Client: What is the target, and how does the starting design sit on it?

Consultant: The target is a bacterial DUF3850 domain-containing protein, possibly just one domain of it.

Target sequence: MIHALKTEPAYFEASAAGIKGFEVRKNDRPYSPGDYVALNEWNGERYTGKCTLHKIVYILSDPEYCKEGYIILGLEPCAIRTRGEMQEPIPCNRGVPVYER

Starting nanobody: EVQLVESGGGLVQPGGSLRLSCTTSTSIFSKYDMGWYRQAPGKQRELVASILDDGETSYADSMKGRFTISRDNARNTVFLEMNNLTTEDTAVYYCNAYEDYSSPHGKDYWGQGTQVTVSS

Predicted structure:
């Protein structure tokens, strides 16, 4: 499953550069390890058109460490293969940018 | 600041139905992911159902086919239709609005809650 999320430009840039490897989100979706996250750059009013893809490799949900209703998604970057209208996830093994085009 | 007002709670017999409503004070309602949560006495608040800004819905497993979440963006309102209620559904039901974007943590807002009591 691919979960589409909005990402502020500064955090989008950090994730795309491979510096930010996690997301703090409301647990209001059926997140599971092995699912994917599409981070869509969002400037507060609209999508900019930039997107990166990540794989969920860990979920921290312990209420002692997470704000009520929130989880932390541990993410591994993926390459995105552009094909028609739907993009296929491509595992990233070498720290290349998640988006290859 | 977003304010949320729930209504539609009350006393109902087992097997009965209720429709909860949550109206928001914001003109940008359509940008929020909305959710219904519940808290029974002595228990933690749990997700019941969510509806994203694009209309995609999700439900807790225990609500299988009994509950339906929907939204009316023109009226800034989210609904929870609850059918085949049992005494285990007795709880305070809370509306939540969540601005889903990447920051250390997004912003969410809670209503005051509405009591649902299922009793014969």
């Amino acid at each position: 499953m691919i979960h589409a999320l909005k990402t502020e430009p500064a955090y989008f840039e950090a994730s795309a550069a491979g510096i930010k490897g996690f997301e703090v989100r409301k647990n209001d979706r059926p997140y599971s390890p092995g699912d994917y996250v599409a981070l869509n750059e969002w400037n507060g009013e609209r999508y900019t058109g930039k997107c990166t893809l990540h794989k969920i490799v860990y979920i921290l949900s312990d209420p002692e460490y997470c704000k009520e209703g929130y989880i932390i998604l541990g993410l591994e970057p993926c390459a995105i293969r552009t094909r028609g209208e739907m993009q296929e996830p491509i595992p990233c093994n070498r720290g290349v940018p998640v988006y290859e085009r | 600041e977003v304010q949320l007002v729930e209504s539609g709670g009350g006393l109902v017999q087992p097997g009965g139905s209720l429709r909860l409503s949550c109206t928001t004070s914001t003109s940008i309602f359509s940008k929020y992911d909305m959710g219904w949560y519940r808290q029974a006495p002595g228990k933690q608040r749990e997700l019941v159902a969510s509806i994203l800004d694009d209309g995609e819905t999700s439900y807790a497993d225990s609500m299988k086919g009994r509950f339906t979440i929907s939204r009316d963006n023109a009226r800034n309102t989210v609904f929870l239709e609850m059918n085949n209620l049992t005494t285990e559904d007795t709880a305070v039901y809370y509306c939540n609005a969540y601005e889903d974007y990447s920051s250390p943590h997004g912003k969410d807002y809670w209503g005051q809650g509405t009591q649902v009591t299922v009793s014969s």

Numbering is sequential along each chain. The structures are predictions, and every effect on binding is calculated, not measured. The nanobody's CDR3 lies along target Lys6, Tyr11, Arg25, Lys26, Trp42 and Tyr70. CDR2 meets the target loop carrying Asp28 and Arg29, and framework Arg45 pairs with target Glu68.

Client: The first candidate mutates the nanobody with p.Tyr101Leu and p.His105Asn. Tyr101 packs against target Lys6 and Trp42, while His105 grazes Val24 and Tyr70. What happens?

Consultant: It ranks better and becomes the baseline. Leu101 rests on target Lys6 and Glu8, and Asn105 hydrogen-bonds to Glu8. That bond may help, though neither mutation is tested alone.

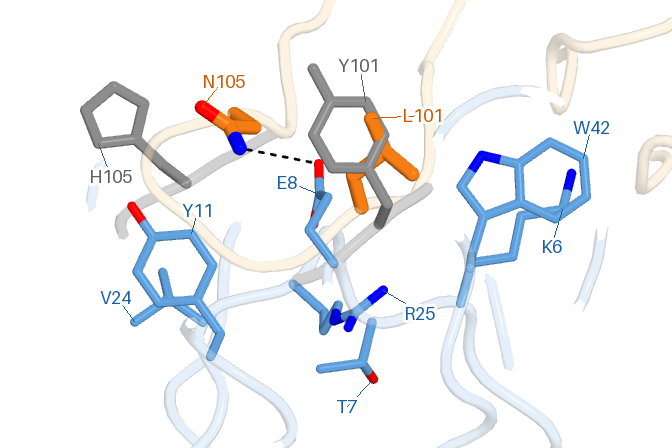
p.Tyr101Leu and p.His105Asn near target Lys6, Glu8 and Trp42, with old side chains gray, new ones orange and target residues blue. In every panel, a dashed line is a polar contact in that particular model; the text goes by what most predictions agree on, which may be fewer bonds.

Client: What about p.Ser50Val, p.Tyr98Phe and p.Ser102Thr? The original residues hydrogen-bond to the target's Asp28 backbone, Lys26 backbone and Arg25, respectively.

Consultant: That ranks far worse. Thr102 adds hydrogen bonds, but Val50 and Phe98 lack hydroxyls and lose their bonds to the target backbone, a plausible cost.

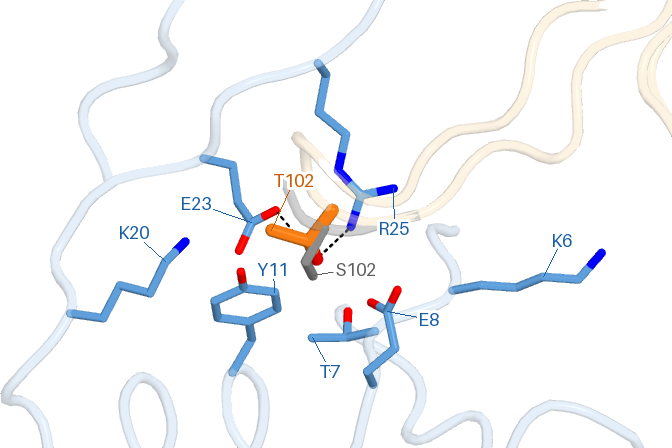
p.Ser102Thr near target Glu8, Tyr11, Glu23 and Arg25.

Client: And p.Ser50Thr, p.Ser58Thr and p.Pro104Thr? Ser50 bonds to target Asp28, Ser58 brushes Asp28 and Pro30, and Pro104 leans on Tyr11.

Consultant: The trio ranks worse. Thr50 keeps its bond and Thr104 gains one to target Tyr11, but Ser103 loses its bond to the target's Val24 backbone. Without proline, CDR3 may be less well braced.

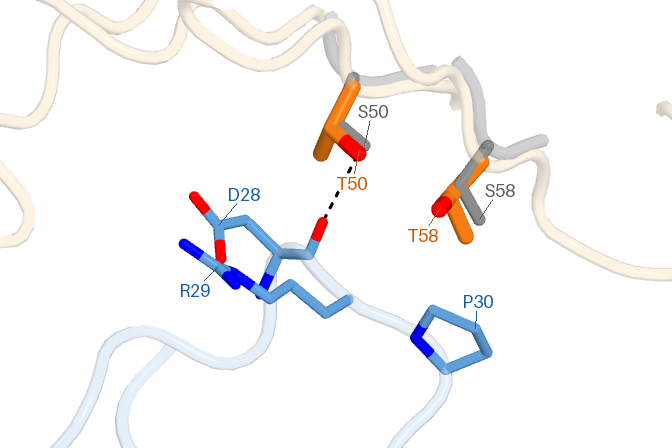
p.Ser58Thr and p.Ser50Thr beside target Asp28, Arg29 and Pro30.

Client: Ser102 touches target Tyr11 and hydrogen-bonds to Arg25. How does p.Ser102Gly fare?

Consultant: Worse than the baseline. Glycine hardly reaches the target, and Asp108 loses contact with target Tyr70. In this setting, nothing seems to replace serine's bond.

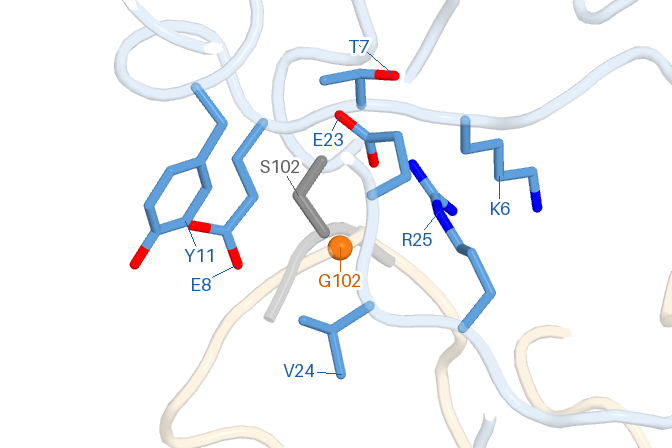
p.Ser102Gly near target Tyr11 and Arg25.

Client: Consider p.Tyr98Ala, p.Ser103His and p.Lys107Arg. Tyr98 covers target Arg25, Lys26 and Tyr70, Ser103 bonds to Val24, and Lys107 skims Tyr70.

Consultant: This candidate ranks worse. His103 and Arg107 keep similar contacts, but Ala98 reaches only target Lys26, so losing tyrosine's packing and hydrogen bond probably contributes.

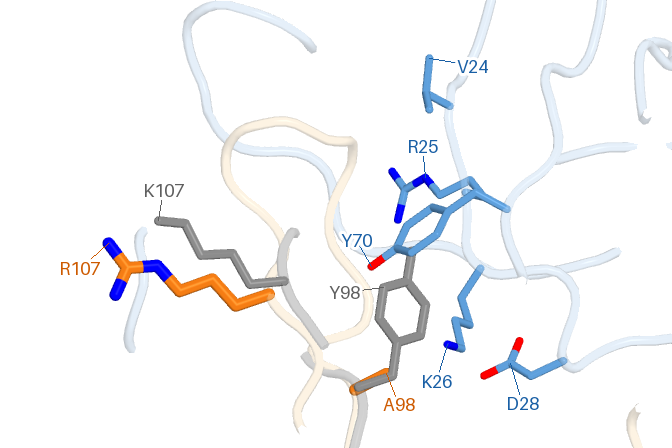
p.Tyr98Ala and p.Lys107Arg near target Lys26 and Tyr70.

Client: What of p.Ser50Gly, p.Leu101Tyr and p.Ser103Lys? The serines bond to the backbone of target Asp28 and Val24, and Leu101 contacts Lys6 and Glu8.

Consultant: They rank far worse, with no reliable binding mode predicted. Removing both serine hydroxyls could matter, but there are no trustworthy contacts to check.

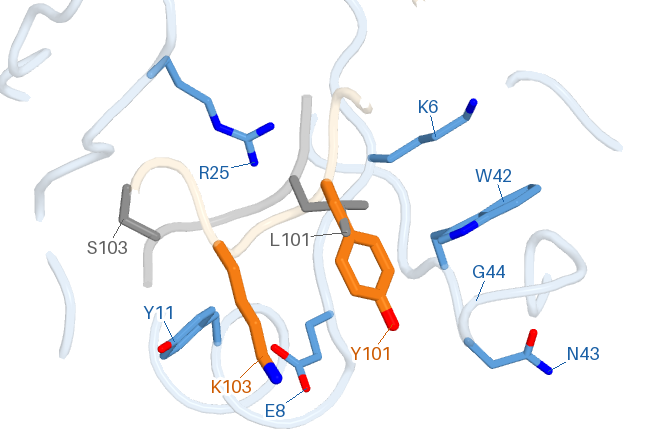
p.Leu101Tyr and p.Ser103Lys near target Lys6, Glu8 and Trp42.

Client: Leu52 rests against target Arg29. What does p.Leu52Phe do?

Consultant: It ranks worse, even though the ring touches both target Asp28 and Arg29. The contacts don't explain the drop.

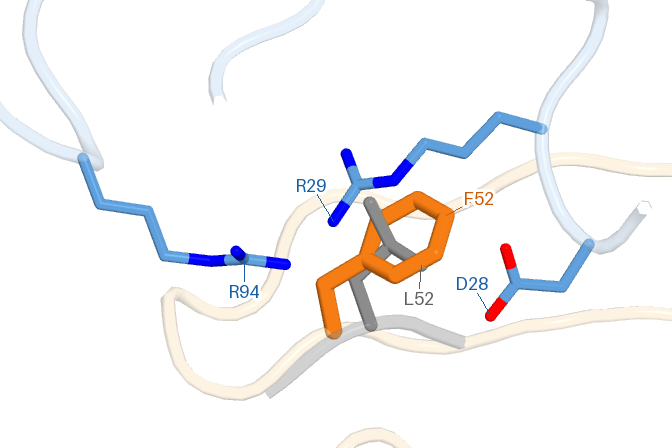
p.Leu52Phe near target Asp28, Arg29 and Arg94.

Client: And p.Pro104Tyr, where proline lies against target Tyr11?

Consultant: The ranking is worse. Tyrosine meets the same partner and adds no other, so proline's hold on loop shape may be what is missed.

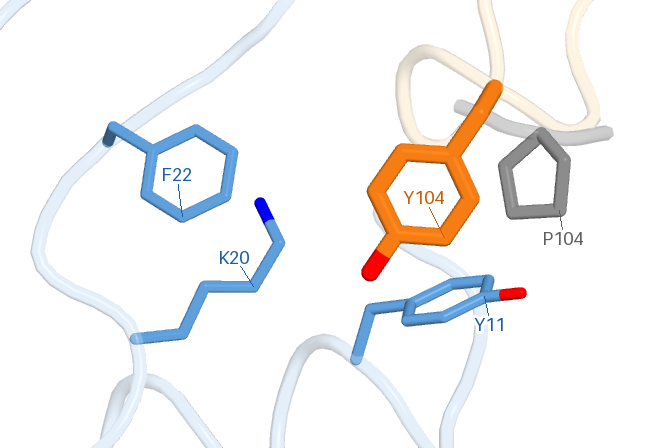
p.Pro104Tyr beside target Tyr11 and Phe22.

Client: Suppose p.Glu56Ser accompanies p.Ser102Gly. Glu56 has no consistent target partner, and Ser102 bonds to target Arg25.

Consultant: The pair ranks worse, as glycine did alone. Ser56 finds no steady partner either, so it apparently cannot offset the lost bond.

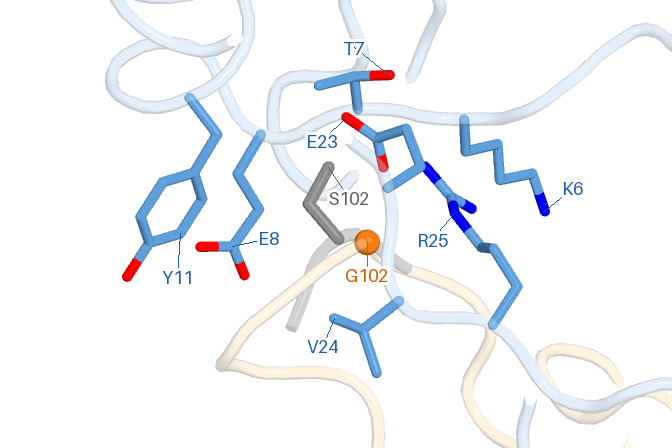
p.Ser102Gly near target Glu23, Val24 and Arg25.

Client: How about p.Leu101Tyr with p.Asp108Leu? Leu101 contacts target Lys6 and Glu8, while Asp108 forms salt bridges with Lys26 and Lys67 and bonds to Tyr70.

Consultant: That ranks far worse, and the complex cannot be modelled with confidence. Replacing an acid between lysines with a hydrophobic group is the likelier cause, though it isn't isolated.

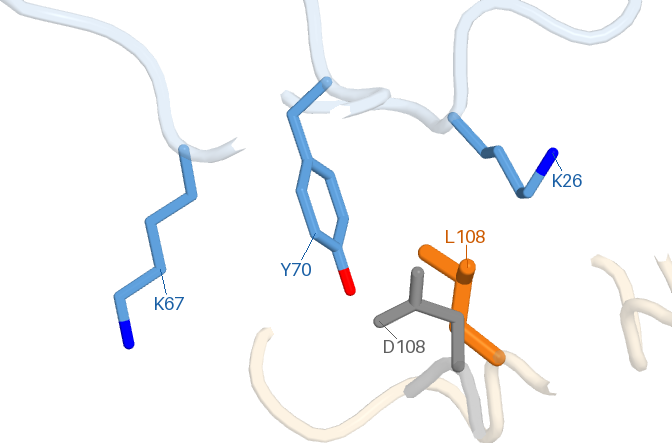
p.Asp108Leu near target Lys26, Lys67 and Tyr70.

Client: Now take p.Leu52Phe, p.Leu101Tyr and p.Ser102Gly together. The old residues contact target Arg29, Lys6 and Glu8, and Tyr11 and Arg25, respectively.

Consultant: This ranks better and is the new baseline. The nanobody shifts: Phe52 meets target Asp28, Arg29 and Arg94, while Tyr101 packs on Lys6, Glu8 and Trp42 and makes a backbone hydrogen bond with Glu8. Tyr98 switches its bond from target Lys26 to Asp28. The phenylalanine and glycine each ranked worse alone, so the mutations seem interdependent, with glycine perhaps letting the loop settle around Tyr101.

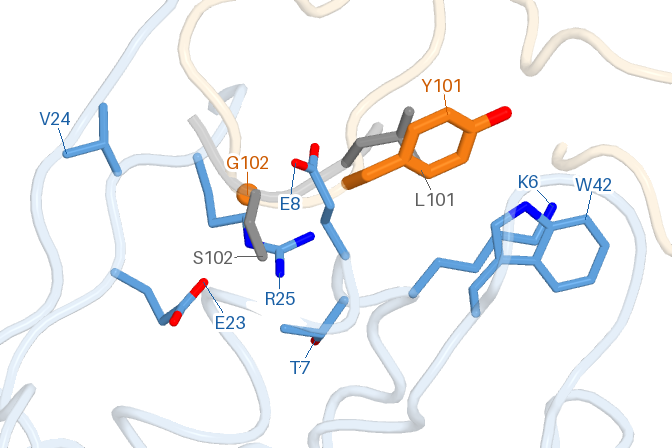
p.Leu101Tyr and p.Ser102Gly near target Lys6, Glu8 and Trp42.

Client: From there, what about p.Phe52Asp and p.Gly102Trp? Phe52 lies on target Asp28, Arg29 and Arg94, and Gly102 sits lightly against Glu23 through Arg25.

Consultant: They rank far worse, leaving the placement uncertain. Aspartate might repel target Asp28, and tryptophan may not fit glycine's space.

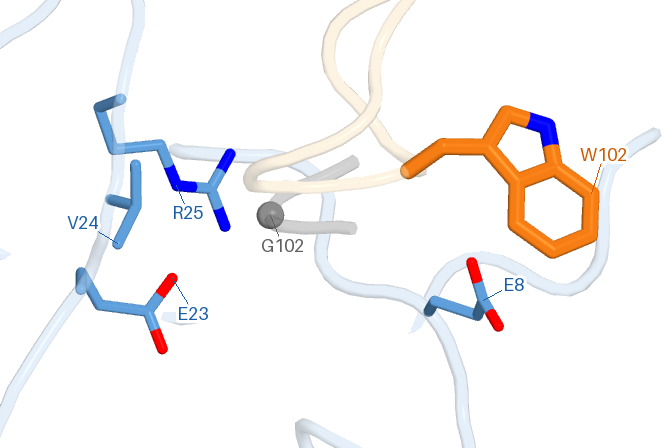
p.Gly102Trp, overlaid on the earlier design's pose, near target Glu8, Glu23 and Arg25.

Client: Asp53 forms a salt bridge with target Lys6. What follows from p.Asp53Arg?

Consultant: It ranks better and is carried forward. Arg53 puts a positive charge near target Lys6, which should be unfavorable, while Arg45 gains packing on target Glu68. These contacts offer no clear explanation.

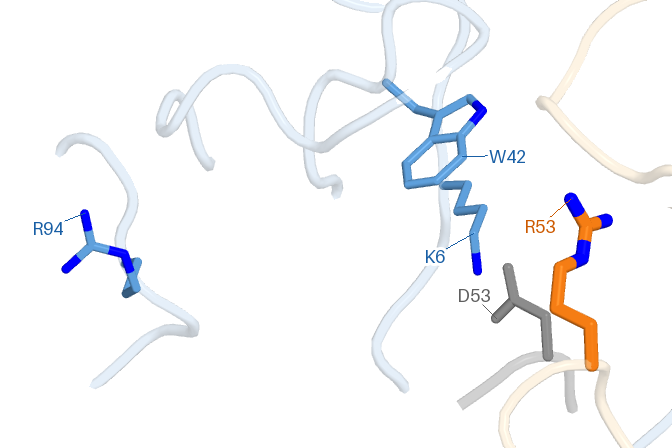
p.Asp53Arg near target Lys6, Trp42 and Arg94.

Client: And p.Ser58Tyr, p.Gly102Ser and p.Ser103Val? Ser58 touches target Arg29, Gly102 skirts Arg25, and Ser103 now hydrogen-bonds to Glu8.

Consultant: The candidate ranks far worse, without a dependable predicted arrangement. Valine cannot make serine's side-chain bond, and added bulk at 58 or 102 may also interfere.

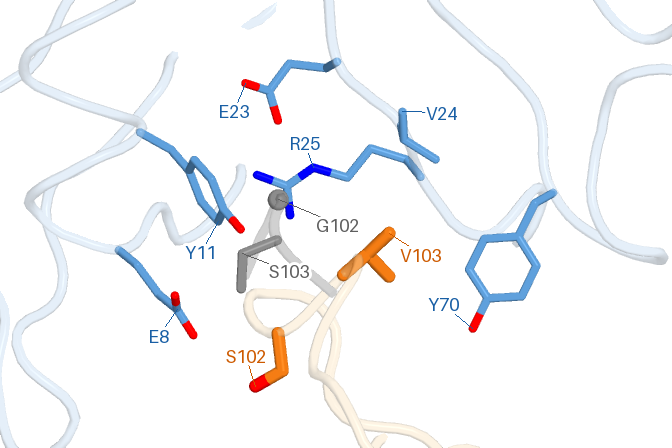
p.Ser103Val and p.Gly102Ser near target Glu8, Tyr11 and Arg25.

Client: What about p.Arg53Ser, p.Gly102Ser and p.Ser103Ala? Arg53 is near target Lys6, Gly102 brushes Glu23, and Ser103 contacts Glu8 and Tyr11.

Consultant: These rank far worse. Ser53 bonds to target Lys6 and Ser102 to Glu23, but Ala103 moves from Glu8 to Val24, and Asp100 loses its bond to the target's Lys26 backbone. The loop appears to rearrange at a net cost.

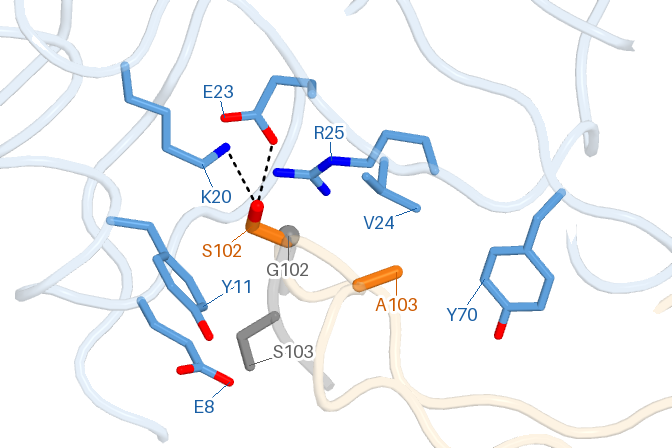
p.Gly102Ser and p.Ser103Ala near target Glu8, Glu23 and Val24.

Client: Tyr98 packs against target Lys26 and hydrogen-bonds to Asp28. How does p.Tyr98Phe compare?

Consultant: It ranks far worse, and no convincing complex emerges. Only the hydroxyl is removed, which suggests that its hydrogen bond anchors this arrangement.

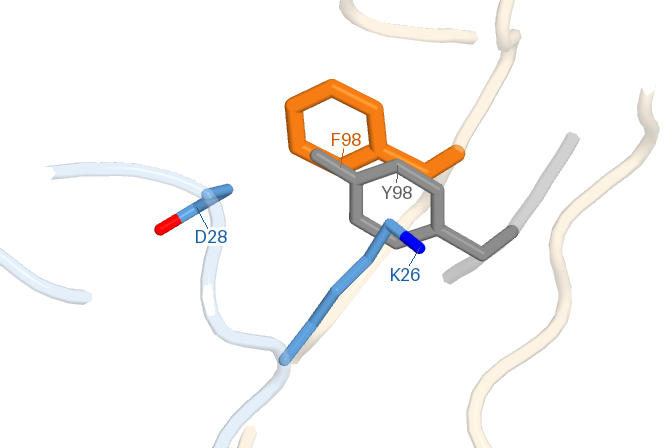
p.Tyr98Phe beside target Lys26 and Asp28.

Client: And p.Ser58Lys, p.Tyr98Asn and p.Tyr101Phe? Ser58 contacts target Arg29, Tyr98 meets Lys26 and Asp28, and Tyr101 covers Lys6, Glu8 and Trp42.

Consultant: The combination ranks far worse, with its position unresolved. Asparagine is probably too short to stand in for Tyr98, and Lys58 could repel target Arg29, but the effects can't be separated.

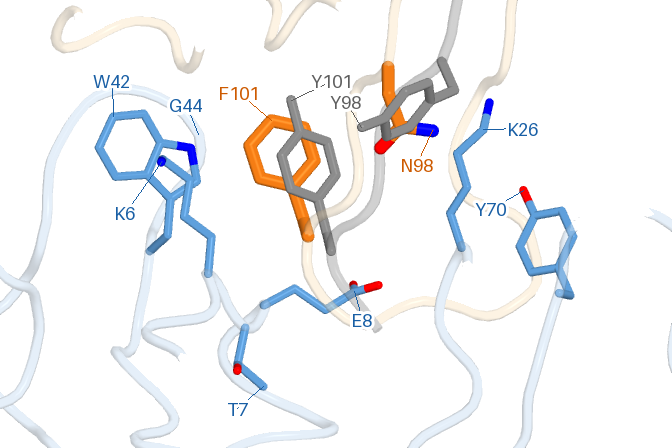
p.Tyr101Phe and p.Tyr98Asn near target Lys6, Lys26 and Trp42.

Client: Which design is best overall?

Consultant: The baseline reached with p.Asp53Arg, which also carries p.Leu52Phe, p.Ser102Gly and p.His105Asn, with Tyr101 restored. It ranks far better than the start, and its interface is confidently predicted.

Its sequence: EVQLVESGGGLVQPGGSLRLSCTTSTSIFSKYDMGWYRQAPGKQRELVASIFRDGETSYADSMKGRFTISRDNARNTVFLEMNNLTTEDTAVYYCNAYEDYGSPNGKDYWGQGTQVTVSS

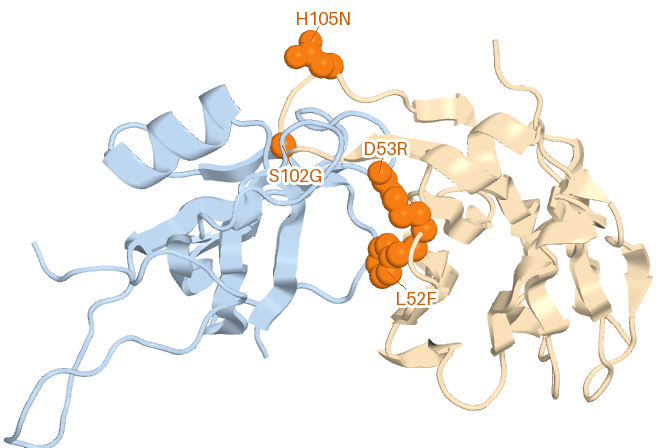
The final complex, with the target pale blue, the nanobody pale orange and side chains that differ from the start as orange spheres.

Client: So what does this target want from a binder?

Consultant: The predictions favor polar anchors along the target stretch from Arg25 to Arg29: Tyr98 with its hydroxyl at Asp28, Ser50 at that residue's backbone, and the acids Asp100 and Asp108 facing Arg25 and Lys26. Target Glu8 suits small hydrogen-bond donors such as Ser103 and Asn105, and Glu68 pairs with Arg45.

Aromatic Phe52 over target Arg29 and Tyr101 against Trp42 are favored as a package with Gly102. Arg53 is preferred to aspartate, for unclear reasons.

The predictions argue against replacing Tyr98 or Pro104. Less certainly, since these came in combinations, they disfavor removing the hydroxyls at 50 and 103, losing the acid at 108, or enlarging 58 or 102 in the shifted arrangement.